Mutating a minibinder against the decaheme cytochrome c MtrA

The target is MtrA, or possibly one domain of it: MNEKELTELMMGLKDKGLTVAFAESCTAGMLASEFVKAKGSSEVLKGSLVVYQPEVKQKLLGVKKETLDLYTAESQQVTNELVMGLRKLLGADISIATTGLAGPGGSETEEKPVGTMFVSFLYDGKAEEFREVFKGNTESVRKQLVDFIFDKLKGVVEQHYNR

The starting binder has 72 residues: MTIEERLARALAELFGRPLPDEVVASLLRFWRTSPDGAAREFTVSSTRSLRMTASFLRSLMRQLGIRDPRRR

Backbone model:
């Protein structure tokens, strides 16, 4: 998503009085940093939490140790718990959480290769899950994940919050 | 508290409003009967609906410490 498209998304969110919050792991602040490049972000972005280590996911957003142990930190199950904790903590209209494997040396397996990303959206009584496998180096897969999230957020605004 | 009451309370907190008893009961049946990839929309009122996947609902139930007896 280029900056013109992101500005249109931001103005759509602002015009509807909607707030957004993020819980980031492997994007390490990139999600929020890219989001605020658009004009109007000061009225839309409620905040973002970088919950990088498993312990921080537990302490700040209430992720259960059992879930981390059973599914690893890079899983739909942990991402769902992150988005629930984020909604409770910040109360934004649209809460978005992500985990994933931007590089090697983590929980990758044949079924969960490097580039596997999990996303959870929570808004207005809707819960949506996404799992994608992006190809490329660490920087590229992080950028693809950010663009994916913004494209899905555009869909939420256009399909749910538009008449 | 019953499972239904615990779920109702958690949903009210998460979505900022109480849900009708029949919606909570429908969510419990959906949780018990549906595969993880299933998604369902529940009518809450004439102007509001709830949409959730079975897997998200299982994550919520796990957060509450409630285990599905049909699953580990």
């Amino acid at each position: 998503m280029n900056e013109k498209e992101l500005t249109e998304l931001m103005m759509g969110l602002k015009d509807k009085g909607l707030t957004v919050a993020f819980a980031e792991s492997c994007t390490a602040g990139m999600l929020a940093s890219e989001f605020v490049k658009a004009k109007g972000s000061s009225e839309v972005l409620k905040g973002s939490l970088v919950v990088y280590q498993p312990e921080v996911k537990q302490k700040l957003l209430g992720v259960k140790k059992e879930t981390l142990d059973l599914y690893t930190a890079e899983s739909q199950q942990v991402t769902n718990e992150l988005v629930m904790g984020l909604r409770k903590l910040l109360g934004a209209d649209i809460s978005i959480a992500t985990t994933g494997l931007a590089g090697p040396g983590g929980s990758e397996t044949e079924e969960k290769p490097v580039g596997t990303m999990f996303v959870s959206f929570l808004y207005d009584g809707k819960a949506e899950e996404f799992r994608e496998v992006f190809k490329g180096n660490t920087e590229s897969v992080r950028k693809q994940l950010v663009d994916f999230i913004f494209d899905k957020l555009k869909g939420v605004v256009e399909q749910h919050y538009n008449r | 508290m019953t499972i239904e009451e615990r779920l109702a309370r958690a949903l009210a907190e998460l979505f900022g409003r109480p849900l009708p008893d029949e919606v909570v009961a429908s969510l419990l049946r959906f949780w018990r009967t549906s595969p993880d990839g299933a998604a369902r929309e529940f009518t809450v009122s004439s102007t509001r609906s709830l949409r959730m996947t079975a897997s998200f609902l299982r994550s919520l139930m796990r957060q509450l410490g409630i285990r599905d007896p049909r699953r580990r």

The site combines a target helix carrying Asn80, Glu81, Met84, Arg87 and Lys88 with strands and a turn running from Leu122 to Glu129. The binder lays its second strand alongside target residues 125 to 127 and brings its first and third helices against the neighbouring surface. All structures and effects on binding here are computed, so they are plausible estimates and not measurements. Each round mutates the best design so far, called the reference.

The first round tries G16S/E41D. Binder loop residue Gly16 grazes target Arg87, and Glu41, in the binder's first strand, forms a salt bridge with target Lys126. If you make these mutations, predicted binding stays about level, and the reference stands. Ser16 hydrogen-bonds to Arg87 while the shorter Asp41 loses the bridge, so the changes may cancel.

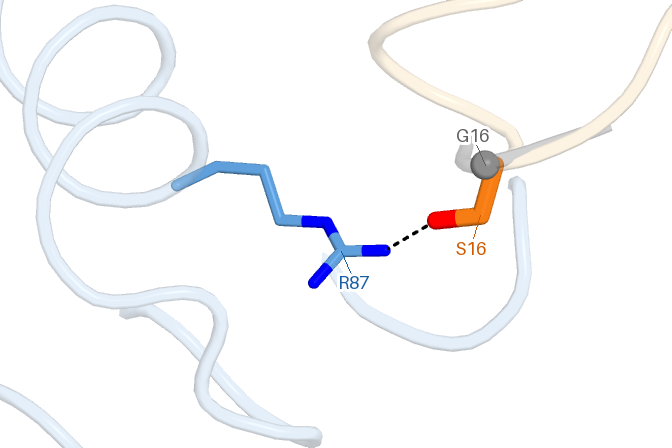
G16S beside target Arg87, with the old residue gray, the new one orange and the target blue. Throughout, dashed lines are the polar contacts of just the one model drawn; the text counts only contacts that most of the models share.

Next is L60I/R62M, in the binder's third helix, where Leu60 rests on target Met84 and Arg62 packs against and hydrogen-bonds to target Tyr71. Predicted affinity improves, and both mutations are kept. Ile60 still meets Met84, while Met62 only brushes the target around Glu66 and Leu70. These contacts do not explain the gain.

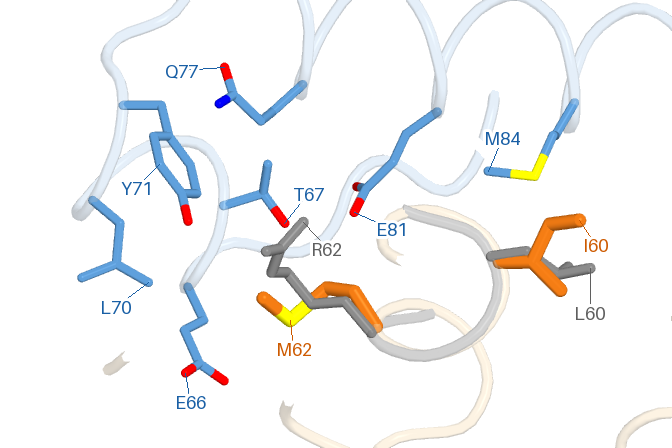
L60I/R62M with target residues including Glu66, Tyr71 and Met84.

E13R/F15L alters the first helix, where Glu13 lies against target Lys88 and Phe15 covers target Leu122 and Gly125. With this pair included, the binder is expected to underperform the reference. Arg13 finds no steady partner, perhaps repelled by the lysine, and the smaller Leu15 loses Leu122, although binder Leu14 picks up Lys88.

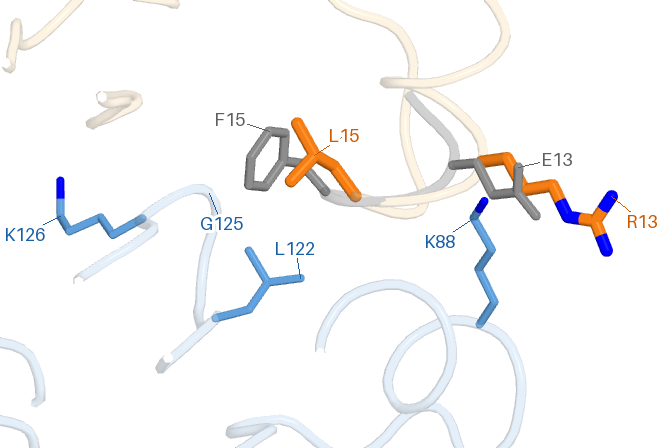
E13R/F15L with target Lys88, Leu122 and Gly125.

E13Q/S55Y revisits the contact between Glu13 and target Lys88, and replaces Ser55, a third-helix residue hydrogen-bonded to target Glu129. The pair pushes modelled binding downward. Gln13 hardly reaches Lys88, and Tyr55 only skims target Gln77, Asn80 and Glu129. Either the lost charge or the lost hydrogen bond could be responsible.

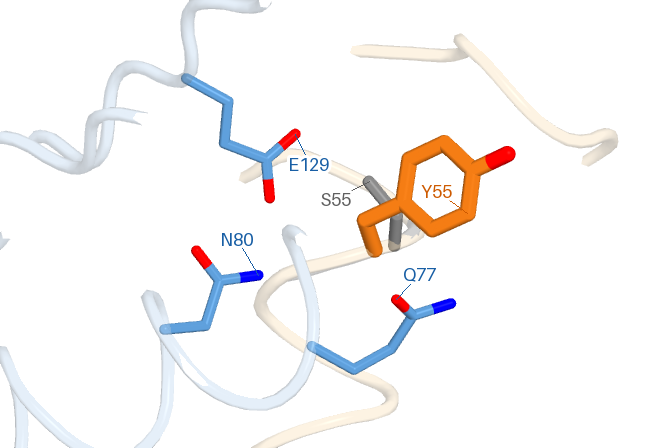
S55Y with target Gln77, Asn80 and Glu129.

E13L/T53L/Q63L puts leucine at three polar positions. Glu13 touches target Lys88, Thr53 in the second strand hydrogen-bonds to target Glu129, and Gln63 in the third helix hydrogen-bonds to target Glu81 and the Gly62 backbone. The predicted consequence is greatly weakened binding. The binder cannot be placed reliably, possibly because leucine side chains cannot supply those polar interactions.

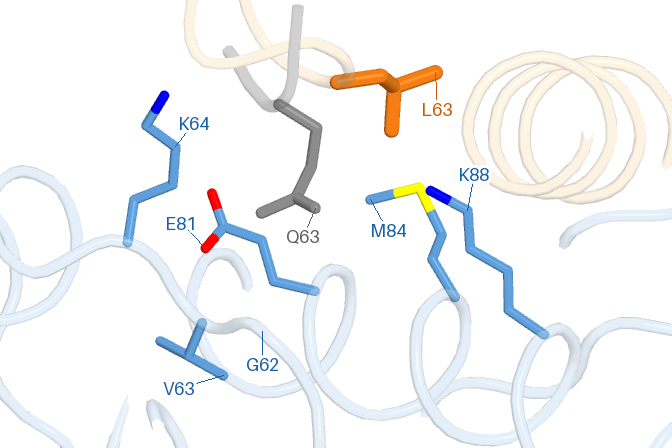
Q63L laid onto the reference's pose, near target Gly62, Glu81 and Met84.

R48H/Q63D changes Gln63 again, along with second-strand Arg48, which forms a salt bridge with target Asp124. This leaves a much weaker binder in the prediction. His48 scarcely meets Asp124, and Asp63 pairs with target Lys88 but sits close to target Glu81. Repulsion between these acids probably adds to the cost of the lost bonds.

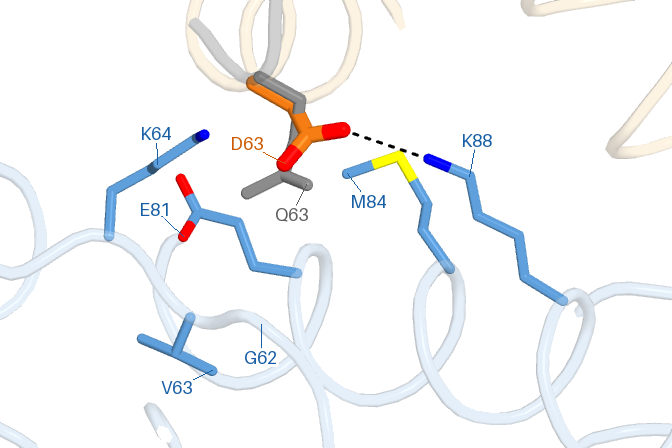
Q63D with target Gly62, Glu81 and Lys88.

In R51W/F56N, binder Arg51 is the residue whose backbone pairs with target Gly125 and Ala127, while third-helix Phe56 nestles among target Asn80, Val83, Met84, Leu122 and Ala127. Make both mutations and computed binding drops steeply. No dependable pose emerges. A small, polar asparagine seems ill suited to that largely hydrophobic patch, though the bulky tryptophan may also interfere.

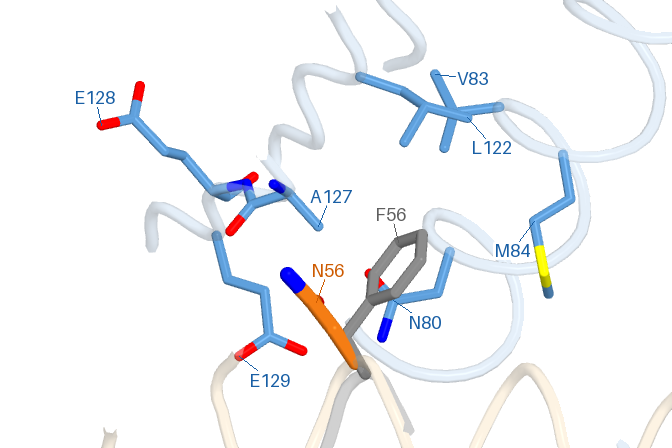
F56N laid onto the reference's pose, among target Val83, Met84, Leu122 and Ala127.

R17A/S55T/M62K follows. Binder loop residue Arg17 has no steady target contact, Ser55 hydrogen-bonds to target Glu129, and Met62 lies loosely near target Glu66. Predicted affinity worsens. Lys62 gains a salt bridge to Glu66, but Thr55 touches Glu129 without the hydrogen bond, and binder Ser59 stops packing against target Asn80. The new bridge apparently cannot offset the other changes.

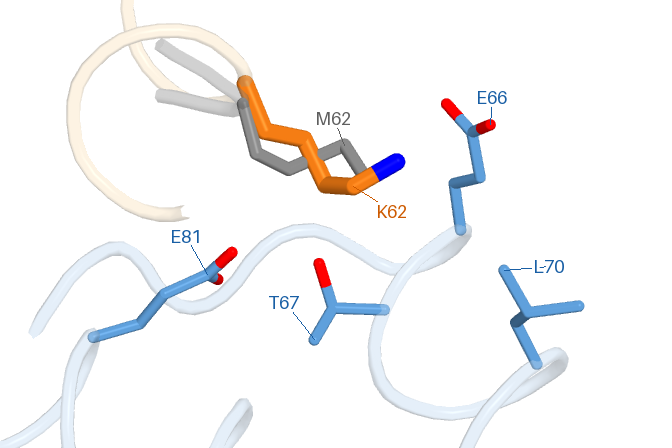
M62K with target Glu66, Thr67, Leu70 and Glu81.

A39V/L50I involves both binder strands: Ala39 makes no lasting target contact, and Leu50 grazes target Gly125 and Lys126. With these included, the binder is predicted to outbind the reference, and it takes over that role. Ile50 settles onto Gly125 and binder Thr53 onto target Glu129, although binder Glu41 loses its bridge to Lys126. Val39 stays out of the interface. Both new residues are beta-branched, which tends to favor strands and may steady these ones.

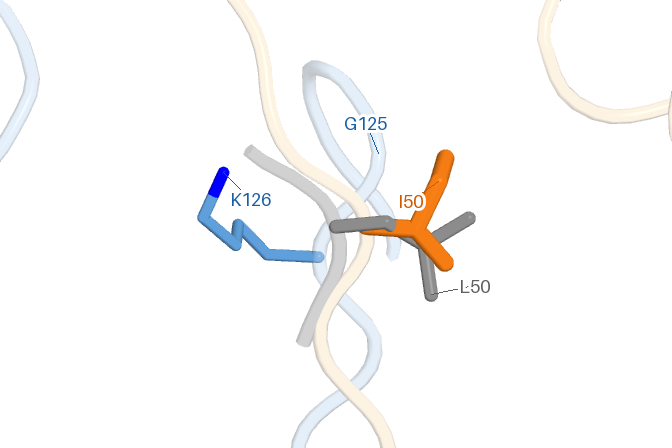
L50I with target Gly125 and Lys126.

R48I/R51K/R67K replaces arginines that form salt bridges with target Asp124, Glu128 and Glu66, respectively. Together they push predicted binding down. All those bridges disappear, as does a backbone hydrogen bond between binder Ser49 and target Lys126, although Lys51 keeps the strand pairing. Poorer charge matching with the target's acids is a likely cause.

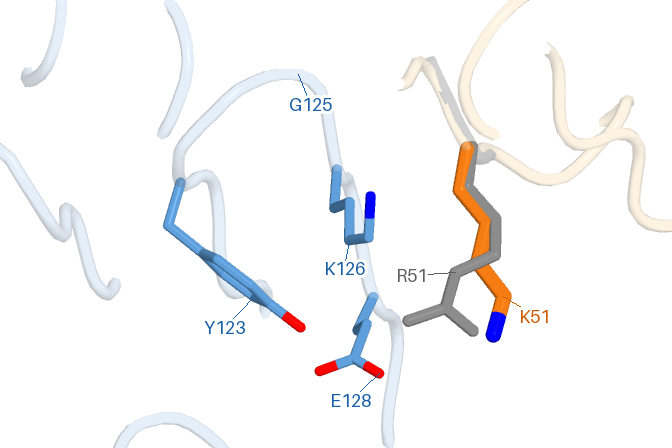
R51K with target Gly125, Lys126 and Glu128.

In E4P/V24I/T53S, Glu4 and Val24 sit in the binder's first and second helices without steady target contacts, while Thr53 touches and hydrogen-bonds to target Glu129. The computed consequence is strengthened binding, and all three are carried forward. Ser53 keeps just the hydrogen bond, and Pro4 and Ile24 gain no partners, so the contacts offer no clear explanation.

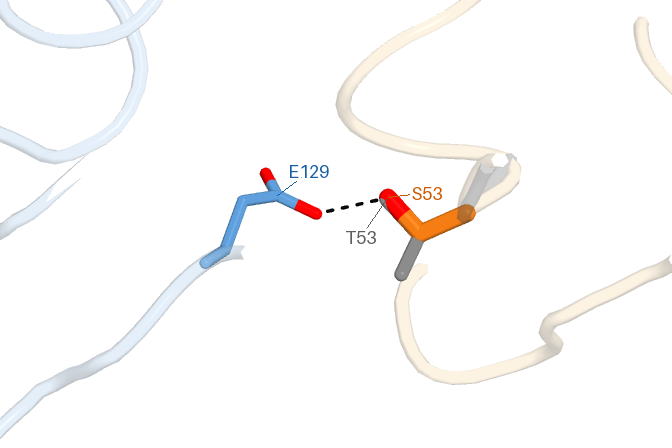
T53S beside target Glu129.

G37D/Q63V changes a binder loop glycine with no regular target partner, plus Gln63, with its hydrogen bonds to target Gly62 and Glu81. It leaves a binder predicted to be about as good, so the reference stays. Asp37 makes no stable contact, and Val63 simply rests against Glu81. The glutamine's hydrogen bonds may be dispensable when a compact, neutral side chain preserves the packing.

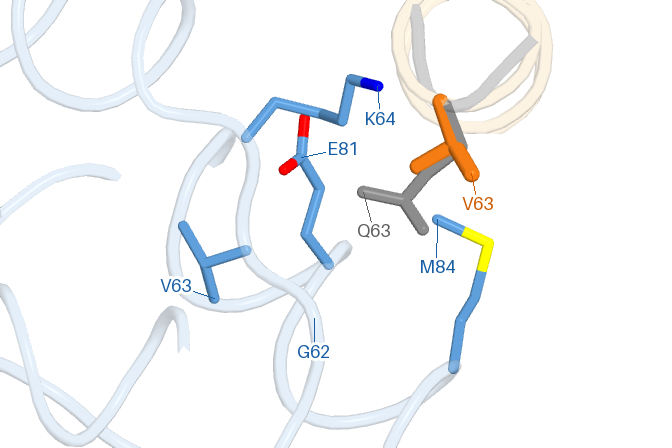
Q63V with target Gly62, Glu81 and Met84.

E13A/L14I/F15H rewrites part of the first helix. Glu13 contacts target Lys88, Leu14 lies on target Met84, Arg87 and Leu122, and Phe15 covers target Leu122 and Gly125. If you make all three, predicted binding falls sharply. Ala13 loses Lys88, Ile14 holds Arg87 only by a backbone hydrogen bond, and His15 loses Leu122. Binder Ser49 also lets go of target Lys126. Thinner packing along this helix probably loosens the interface.

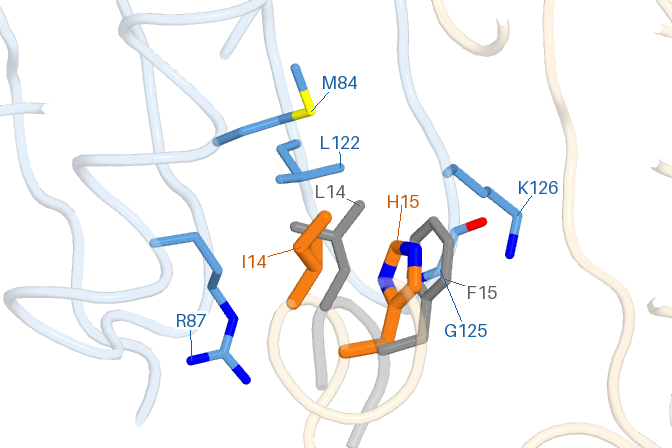
L14I/F15H with target Met84, Arg87, Leu122 and Gly125.

L14I/R51K/Q63E alters that same leucine, the Arg51 bridged to target Glu128, and the Gln63 bonded to target Glu81. Modelled affinity worsens greatly. Lys51 keeps its contacts this time, but Ile14 again loses its packing against target Arg87, and Glu63 reaches target Lys88 while crowding the like-charged Glu81. Both defects echo earlier rounds, and either could contribute.

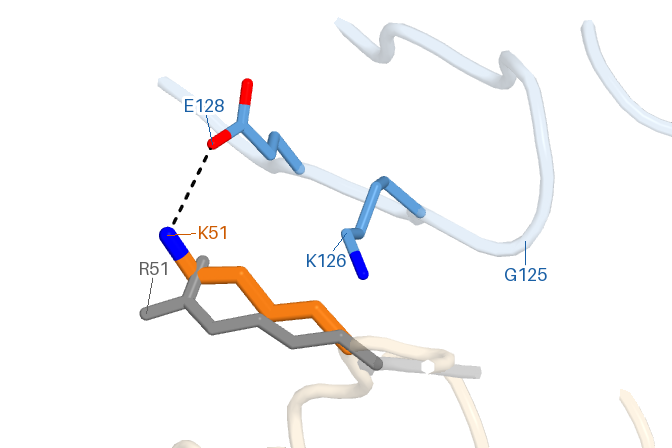
R51K beside target Gly125, Lys126 and Glu128.

A54G/Q63V replaces third-helix Ala54, which has no steady target contact, and again removes the glutamine bonded to target Gly62 and Glu81. Predicted binding basically goes nowhere, and neither mutation is kept. Gly54 gains no partner and Val63 again leans on Glu81, supporting the idea that valine is tolerated here.

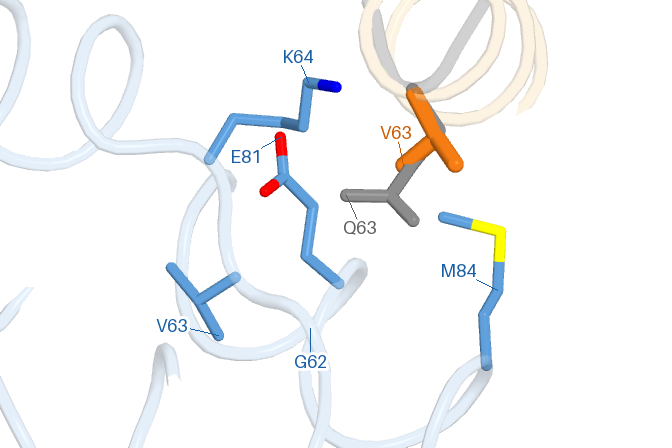
Q63V near target Gly62, Lys64 and Glu81.

M62R/Q63S restores the original arginine in place of Met62, which now lies against target Glu66, and shortens the glutamine that meets target Gly62 and Glu81. The expected consequence is much weaker binding. Arg62 contacts target Thr67 and Tyr71, while Ser63 only grazes target Lys64 and Met84. Serine may be too small to pack against Glu81, though the reversion could share the blame.

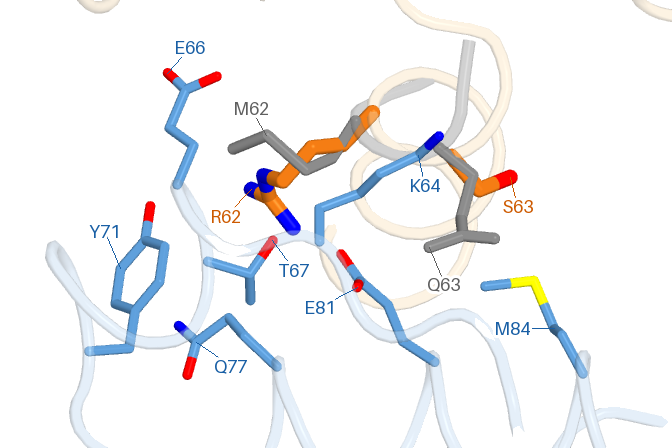
M62R/Q63S with target Glu66, Thr67, Tyr71 and Glu81.

F15Y/F56L/Q63H changes Phe15, on target Leu122 and Gly125, Phe56, in the patch around target Val83 and Met84, and Gln63, beside target Glu81. It leaves a far weaker binder by prediction. No trustworthy pose remains to inspect, but disturbing both phenylalanines around Leu122 plausibly undermines the hydrophobic centre of the interface.

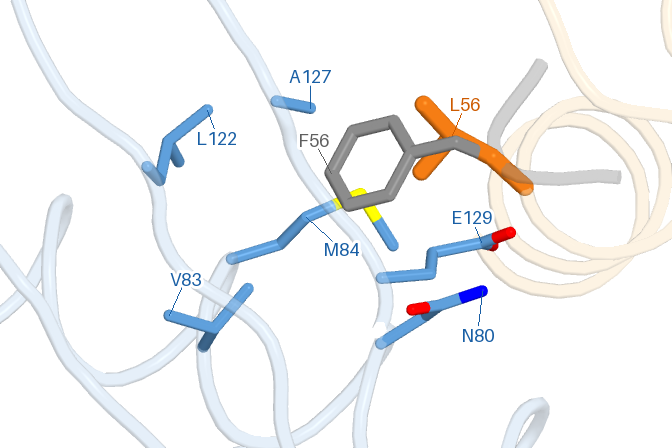
F56L with target Asn80, Val83, Met84 and Leu122.

The best design carries E4P/V24I/A39V/L50I/T53S/L60I/R62M and is predicted to bind far better than the start, with a confidently modelled interface: MTIPERLARALAELFGRPLPDEVIASLLRFWRTSPDGAVREFTVSSTRSIRMSASFLRSIMMQLGIRDPRRR

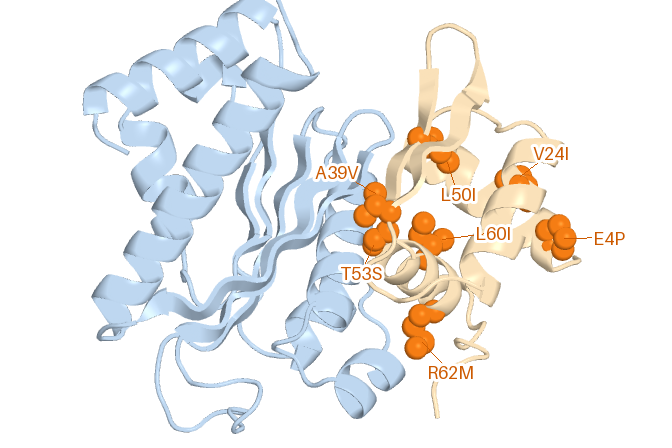
The final complex, with the target pale blue, the binder pale orange and the mutated side chains as orange spheres.

The predictions favor a binder that covers the target's Val83, Met84 and Leu122 with hydrophobic side chains: leucine at binder position 14, phenylalanines at 15 and 56, and isoleucine at 60. They also favor a strand paired with target Gly125 and Ala127, carrying Ile50 and arginines at 48 and 51 that face target Asp124 and Glu128. Small hydroxyl groups suit the polar rim, with binder Ser49 bonding to target Lys126, Ser53 and Ser55 to target Glu129, and Ser59 to target Asn80. Binder Glu13 is favored beside target Lys88, as are methionine at 62 and either glutamine or valine at 63.

The changes to avoid are an acid at binder position 63 next to target Glu81, smaller or more polar replacements for the phenylalanines, isoleucine at 14, larger residues at 55, and loss of the charges at 13 and 48. Because every round combines mutations, these preferences are inferred from patterns across rounds, and none is established for a single position alone.